Engineer: This site on bacterial holo-[acyl-carrier-protein] synthase asks a binder to cover aromatic side chains while also satisfying several arginines and the exposed backbone of a loop.

The target sequence is: MVMGIGTDLTEIGRVERSIARFGERFLERVFTAGEQAYCLRKKGSGESFAARFAAKEAGAKALGTGISRGVSWKEFEVRREPGQRPTLHLSGRAAELAKAMGVVRISLSLTHSRELAMAVVIMEQ

The starting minibinder, 84 residues long, is: MSREERVRKLLYKKAEKALKAYGYEIDEEIKEEINELIDSSIKMMGDNLDNYSEEDILEVLANYMEVFTPDEEEAKEIMKVILQ

Folding the sequences together gives this model.
Amino acid sequence: MVMGIGTDLTEIGRVERSIARFGERFLERVFTAGEQAYCLRKKGSGESFAARFAAKEAGAKALGTGISRGVSWKEFEVRREPGQRPTLHLSGRAAELAKAMGVVRISLSLTHSRELAMAVVIMEQ
Amino acid sequence: MSREERVRKLLYKKAEKALKAYGYEIDEEIKEEINELIDSSIKMMGDNLDNYSEEDILEVLANYMEVFTPDEEEAKEIMKVILQ
């Protein structure tokens, strides 16, 4: 049973400008160390960061709280093993709320164009 | 007035108050930035806007403003004013 669904479009340029303007502070507030390590290894890392920002927004929408009620950006972590599709992992308050809803499976899909990153998150019982 | 329009007005007043309290002058560039943060906050809540309390709505705005504020102490002060 689908307990929640979230979609998000993020302008890649907005994320790239935030990184250029705010640097390490922006990255540290929004992204986990693992996400930063992954994205910084990529040429054109802004696209990878934008996709992960979209995933966090989509995850928060699927949870039904947004980034509120103690839920924070880093509690949604995109992980990607070589040769595998990206996955979304919850921690902290976000994980507690998902468990309380009866969520047992989280699905993530990412895509992008030249200018936009898109994420879809489905939370299932 | 729709709930979305009421929420947008509330968010604008709170963001403007917080920025003025920290010492910003609200010129056209700052107004555009405020509206961008409001748009992000509204999109985050989406069709579920009615399910968010006013406190939750202000927290969403505060979290977006924190992300896009370069100085940590400035971000803390801005969030404090918004969440009062």

How do they fit together?

Analyst: All structures and binding changes here are computed predictions, not measurements. Binder M44, on helix 2, lies against target E57, A60, G66 and W73. On helix 3, binder Y64, V67 and F68 cover the aromatic patch, while E59 and N63 hydrogen-bond to the target's loop backbone. Each candidate is built on, and compared with, the template, meaning the best design so far.

Engineer: Is M44K+D56L+T69Q+E72W in the binder likely to be harmful to binding?

Analyst: Yes, likely very harmful, and no reliable pose emerges. Lysine puts a charge where methionine meets target A60 and W73, a plausible cost, though the other substitutions may contribute.

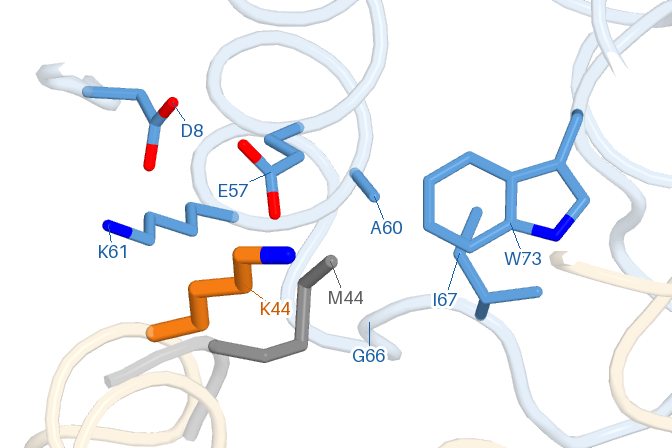
M44K laid onto the template's pose near target E57, A60 and W73, with the old side chain gray, the new one orange and target residues blue. Each close-up shows one of several predicted models, with close polar atoms joined by dashes; some don't hold up in repeat predictions, and the text doesn't count them.

Engineer: How does E36D+D56E alter the way the binder recognises the target?

Analyst: Predicted recognition worsens. Binder E56 adds a salt bridge to target R69, and position 36 only grazes target R14 either way, so the contacts don't explain the decline.

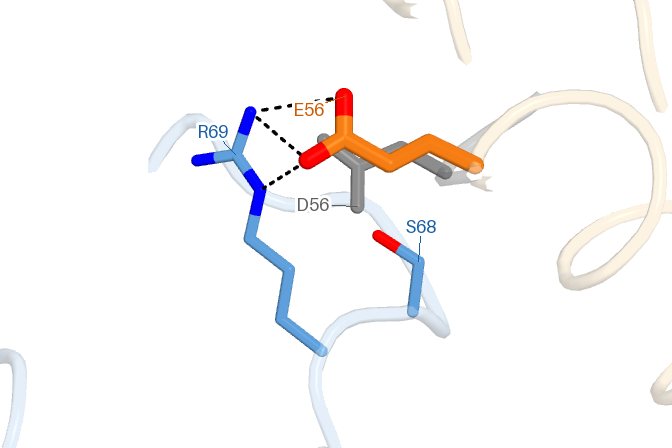
D56E beside target S68 and R69.

Engineer: Would E59D+N63I+V67Y+E72Y hurt how this binder sticks?

Analyst: Yes, it's predicted to hurt badly, leaving the binder's placement uncertain. Isoleucine cannot make asparagine's side-chain hydrogen bond to the target I67 backbone, and tyrosine may be too large for valine's place against target F26, V30 and W73.

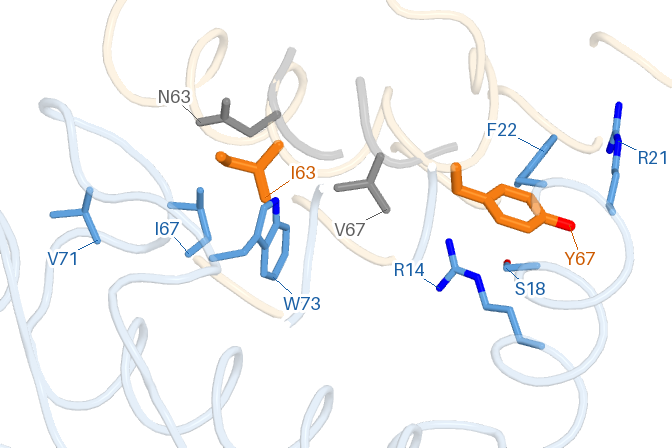
V67Y and N63I laid onto the template's pose near target F22, I67 and W73.

Engineer: Identify the impact of M44R+F68Y on binding strength.

Analyst: Predicted strength falls sharply, with no dependable pose. Both substitutions add polarity at packing positions: a charge near target A60 and W73, and a hydroxyl near target F22 and F26. Either could be costly to bury.

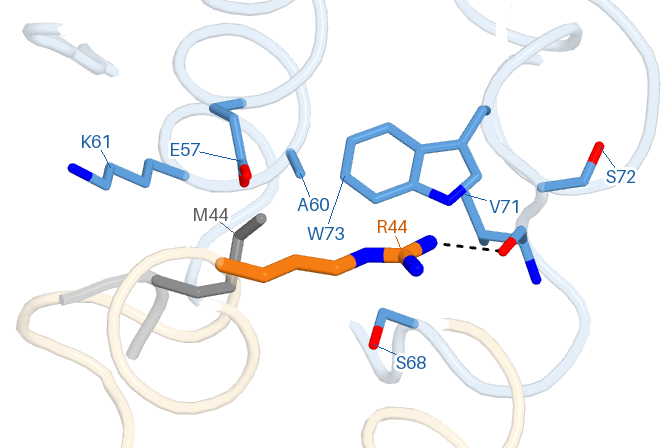
M44R near target E57, A60, K61 and W73.

Engineer: Is E33F+M44T+E59M+V67Q likely to harm binding?

Analyst: Yes, likely severely, and the complex is left undefined. The substitutions remove the carboxylates that engage target R21 and the backbone of target R69 and G70, and make two packing residues polar. No single cause can be picked out.

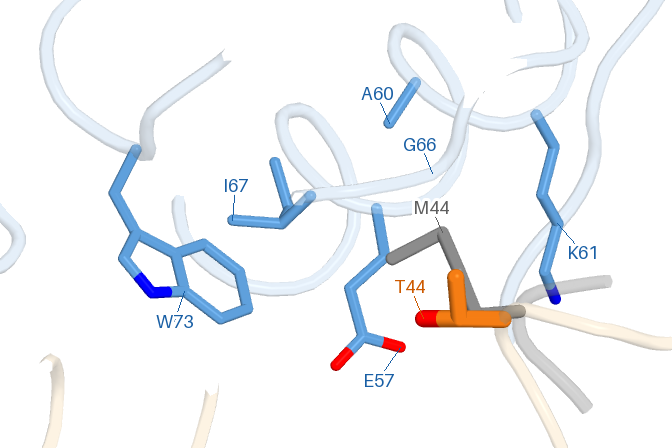
M44T near target A60, G66 and W73.

Engineer: How does K43E+M44S+E59S+D71E alter recognition?

Analyst: Modelled recognition becomes much worse, without a credible arrangement. Serine is probably too short to replace methionine against target A60 and W73, and the charge reversal at binder position 43, near target K61, may also matter.

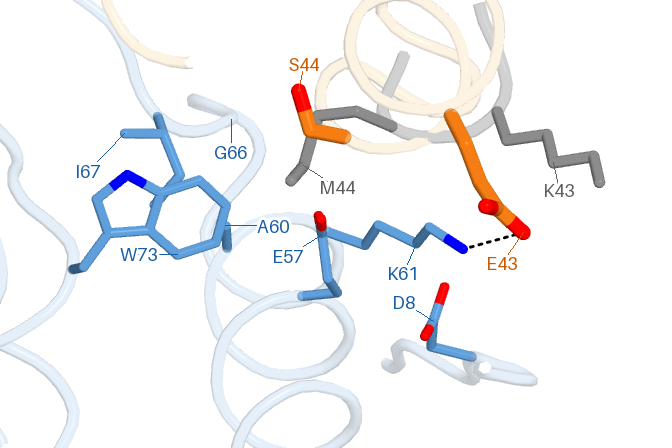
M44S and K43E near target D8, E57 and K61.

Engineer: Would S40F+Y52N+F68L+P70Q hurt how the binder sticks?

Analyst: Yes, it's predicted to hurt greatly, and no pose is trustworthy. Binder position 40 loses the hydroxyl that bonds to target R14, while 52 and 68 lose the rings resting on target T65 and F26, respectively. These losses may compound.

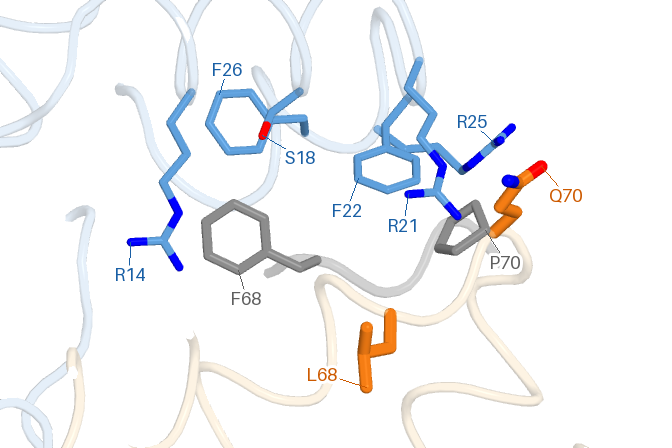
F68L and P70Q laid onto the template's pose near target F22, R25 and F26.

Engineer: What is the impact of L37F+S40A+E59K+F68M on binding strength?

Analyst: Computed strength drops steeply, with no settled pose. Lysine may be repelled by target R69, alanine cannot keep serine's bond to target R14, and methionine offers no ring to the aromatic patch.

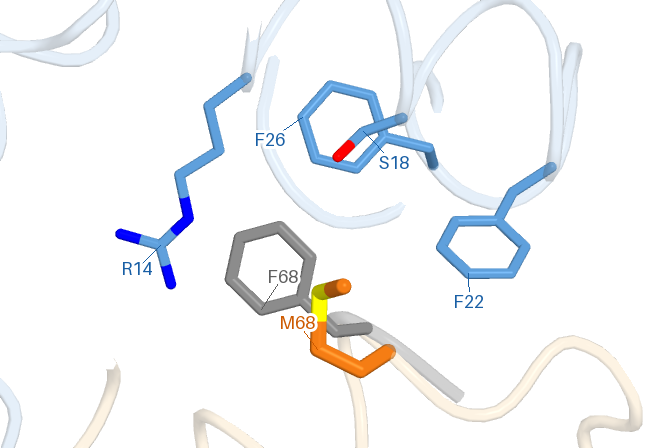
F68M laid onto the template's pose near target R14, S18, F22 and F26.

Engineer: Is R3K+E74P likely to be harmful?

Analyst: No, likely beneficial, and this candidate becomes the template. Neither position touches the target steadily, before or after. Elsewhere, binder N63 gains a backbone hydrogen bond with target W73, binder F68 trades target F22 for F53, and binder M44 leaves target W73. Proline may stiffen the loop after helix 3 and adjust the fit, but its effect isn't isolated.

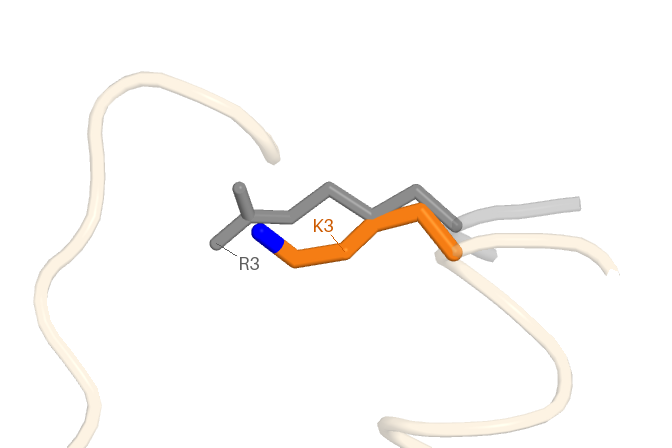
R3K, with no target residue close enough to draw.

Engineer: How does E33Q+E59V alter recognition?

Analyst: Predicted recognition worsens greatly. Binder position 33 loses its salt bridge to target R21. Valine still touches target S68 but cannot bond to the backbone of R69 and G70, and binder E36 loses its salt bridge to target R14. The missing polar links probably account for the drop.

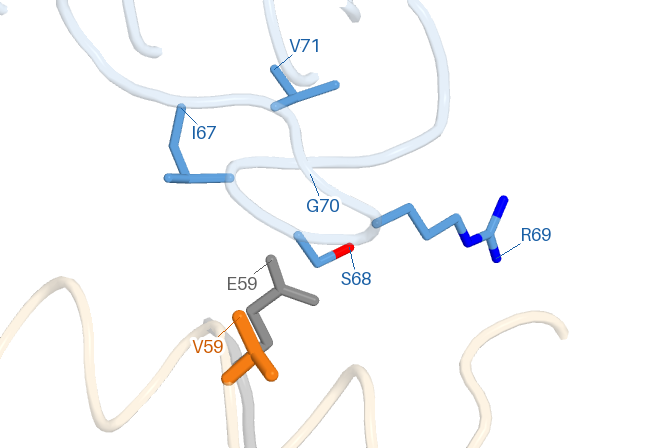
E59V beside target S68, R69 and G70.

Engineer: Would E59Q+F68W hurt the binder's hold?

Analyst: Yes, it's predicted to hurt. Glutamine preserves the bonds to the target loop, and tryptophan adds target V15 to phenylalanine's contacts, so neither shows a local defect. Binder E36 does lose its salt bridge with target R14, but that is an uncertain explanation.

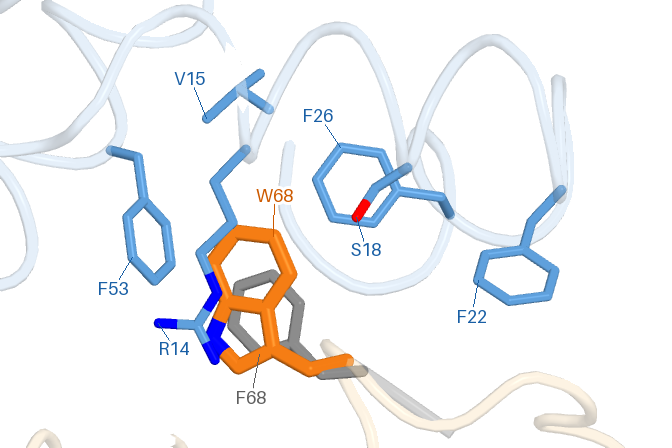
F68W among target R14, V15, F26 and F53.

Engineer: Identify the impact of P70W+E72D on binding strength.

Analyst: Expected strength decreases. Binder position 70 moves its packing from target F22 to R21, while aspartate keeps the salt bridge to target R29 and adds one to R25. Losing proline's rigidity, or the backbone bond between binder N63 and target W73, may outweigh those gains.

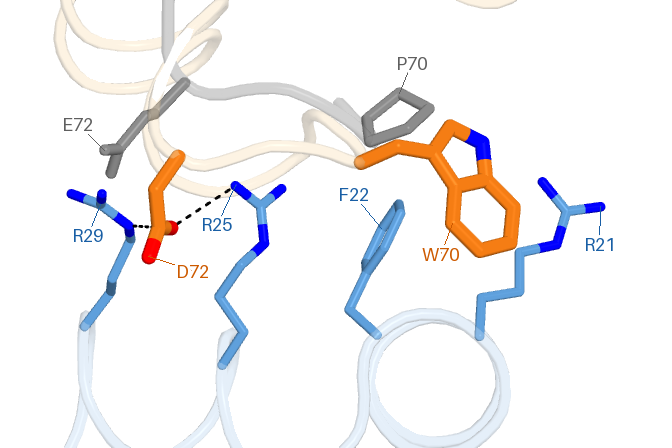
P70W and E72D near target R21, F22, R25 and R29.

Engineer: Is D56H+E59Y+V67L+P70V likely to harm binding?

Analyst: Yes, likely by a wide margin, with no reliable placement. Two acidic side chains disappear near target R69, leucine may crowd target V30 and W73, and the proline against target F22 is gone. Their separate costs are unknown.

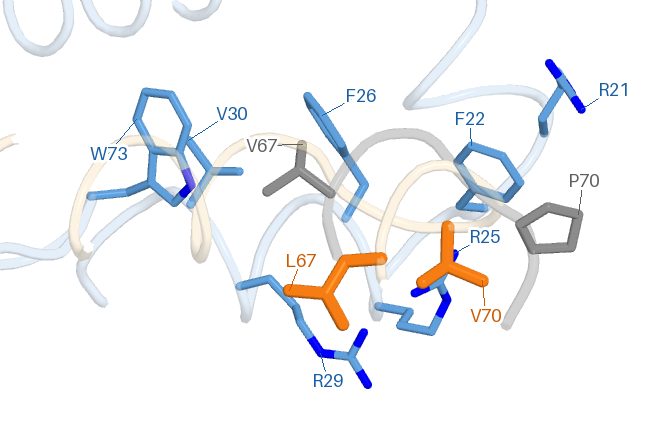
V67L and P70V laid onto the template's pose near target F22, F26, V30 and W73.

Engineer: How does I42M+F68W+E72L+L83N alter recognition?

Analyst: Predicted recognition improves, and all four substitutions enter the template. Tryptophan again reaches target V15, leucine gives up the salt bridge to target R29, and binder positions 42 and 83 make no steady contact. Binder V67 gains target F53, and binder D71 pairs with target R21. Both F68W and the loss of binder E36's bridge to target R14 also occur in the poorer E59Q+F68W candidate, so the accompanying substitutions seem to matter.

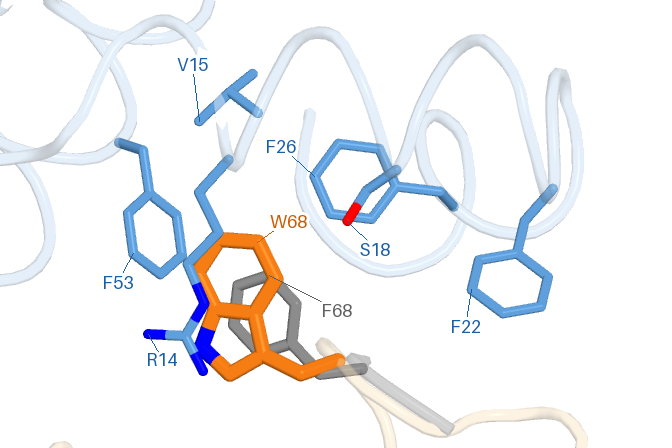
F68W near target V15, S18, F26 and F53.

Engineer: Would N63M+W68S hurt how the binder sticks?

Analyst: Yes, it's predicted to hurt severely, leaving no convincing pose. Serine probably leaves a gap where tryptophan covers target V15, F26 and F53, and methionine lacks the amide that bonds to the target I67 backbone.

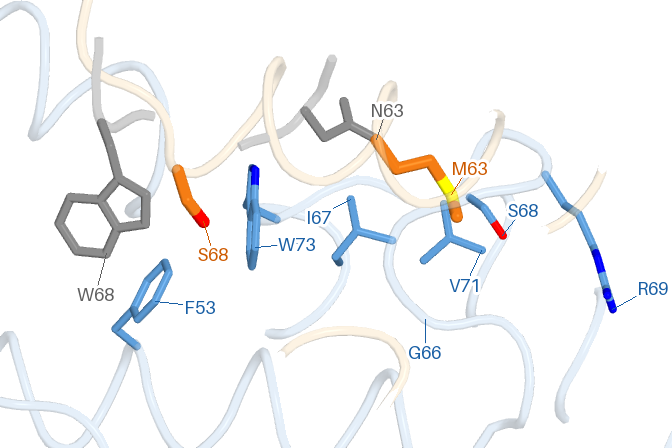
W68S and N63M with target F53, I67 and W73.

Engineer: What is the impact of K9E+E59N on binding strength?

Analyst: Predicted strength increases, so both join the template. The shorter asparagine stops packing against target R69 but keeps the backbone bonds to R69 and G70. Binder P70 and L72 gain backbone bonds with target R29. Binder position 9 has no steady contact, though its new negative charge might suit this arginine-rich site from a distance. Neither substitution can take sole credit.

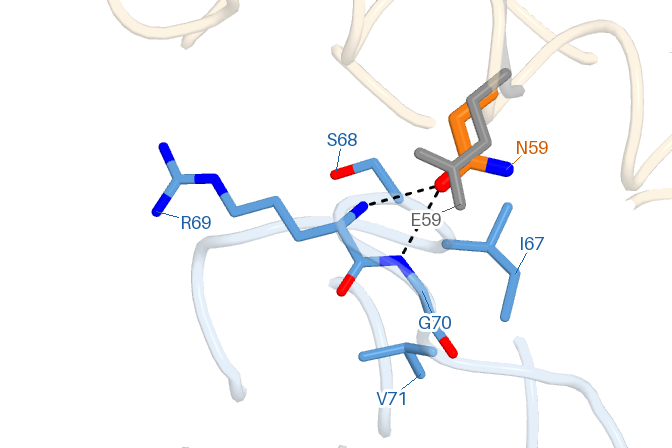
E59N beside target S68, R69 and G70.

Engineer: Is Y52H+Y64L+E66W+W68Y likely to be harmful?

Analyst: Yes, likely very harmful, and the pose becomes unreliable. Leucine cannot replace binder Y64's hydrogen bond to target E57, and the smaller rings at binder 52 and 68 may fit less well against target T65 and the aromatic patch.

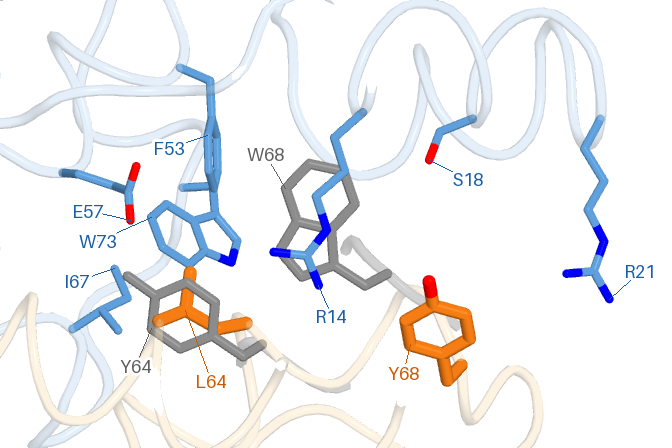
W68Y and Y64L laid onto the template's pose near target F53, E57, I67 and W73.

Engineer: Which design comes out best overall?

Analyst: The template carrying R3K+K9E+I42M+E59N+F68W+E72L+E74P+L83N. It is predicted to bind far better than the start, with a confidently modelled interface.

Its sequence is: MSKEERVRELLYKKAEKALKAYGYEIDEEIKEEINELIDSSMKMMGDNLDNYSEEDILNVLANYMEVWTPDLEPAKEIMKVINQ

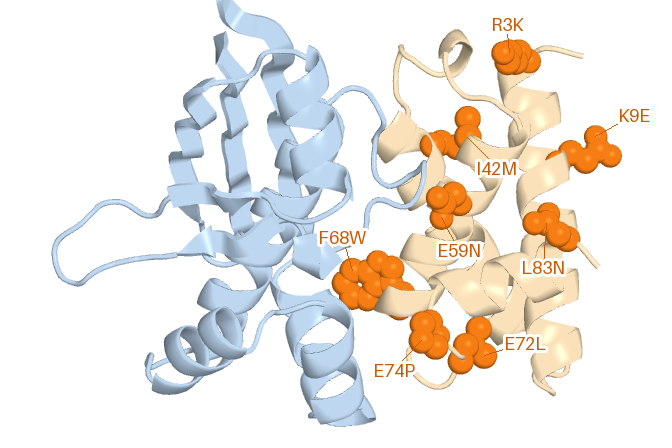
The final complex, with the target pale blue, the binder pale orange and side chains that differ from the start as orange spheres.

Engineer: What does this target want from a binder?

Analyst: The predictions favor a hydrophobic centre: flexible binder M44 against target A60 and I67, compact binder V67 against target V30, F53 and W73, and a large aromatic at binder 68 against target V15, F26 and F53. Binder Y64 supplies both a ring for target W73 and a hydroxyl for target E57.

Around that centre, they favor hydrogen-bonding side chains at binder 52, 59 and 63 for the target's loop backbone, and position 59 needs no charge for that job. Binder E36 and S40 engage target R14, binder D56 pairs with target R69, and binder P70 rests on target F22, R25 and F26, with binder P74 against target R29.

Candidates fare poorly when they put polar residues at binder 44 or 67, enlarge 67, shrink 68, replace P70 or remove the bonds to the target loop, although these substitutions always come with others. Extra salt bridges don't guarantee better predicted binding, and every improved candidate includes a substitution away from the interface, so the supporting scaffold deserves attention too.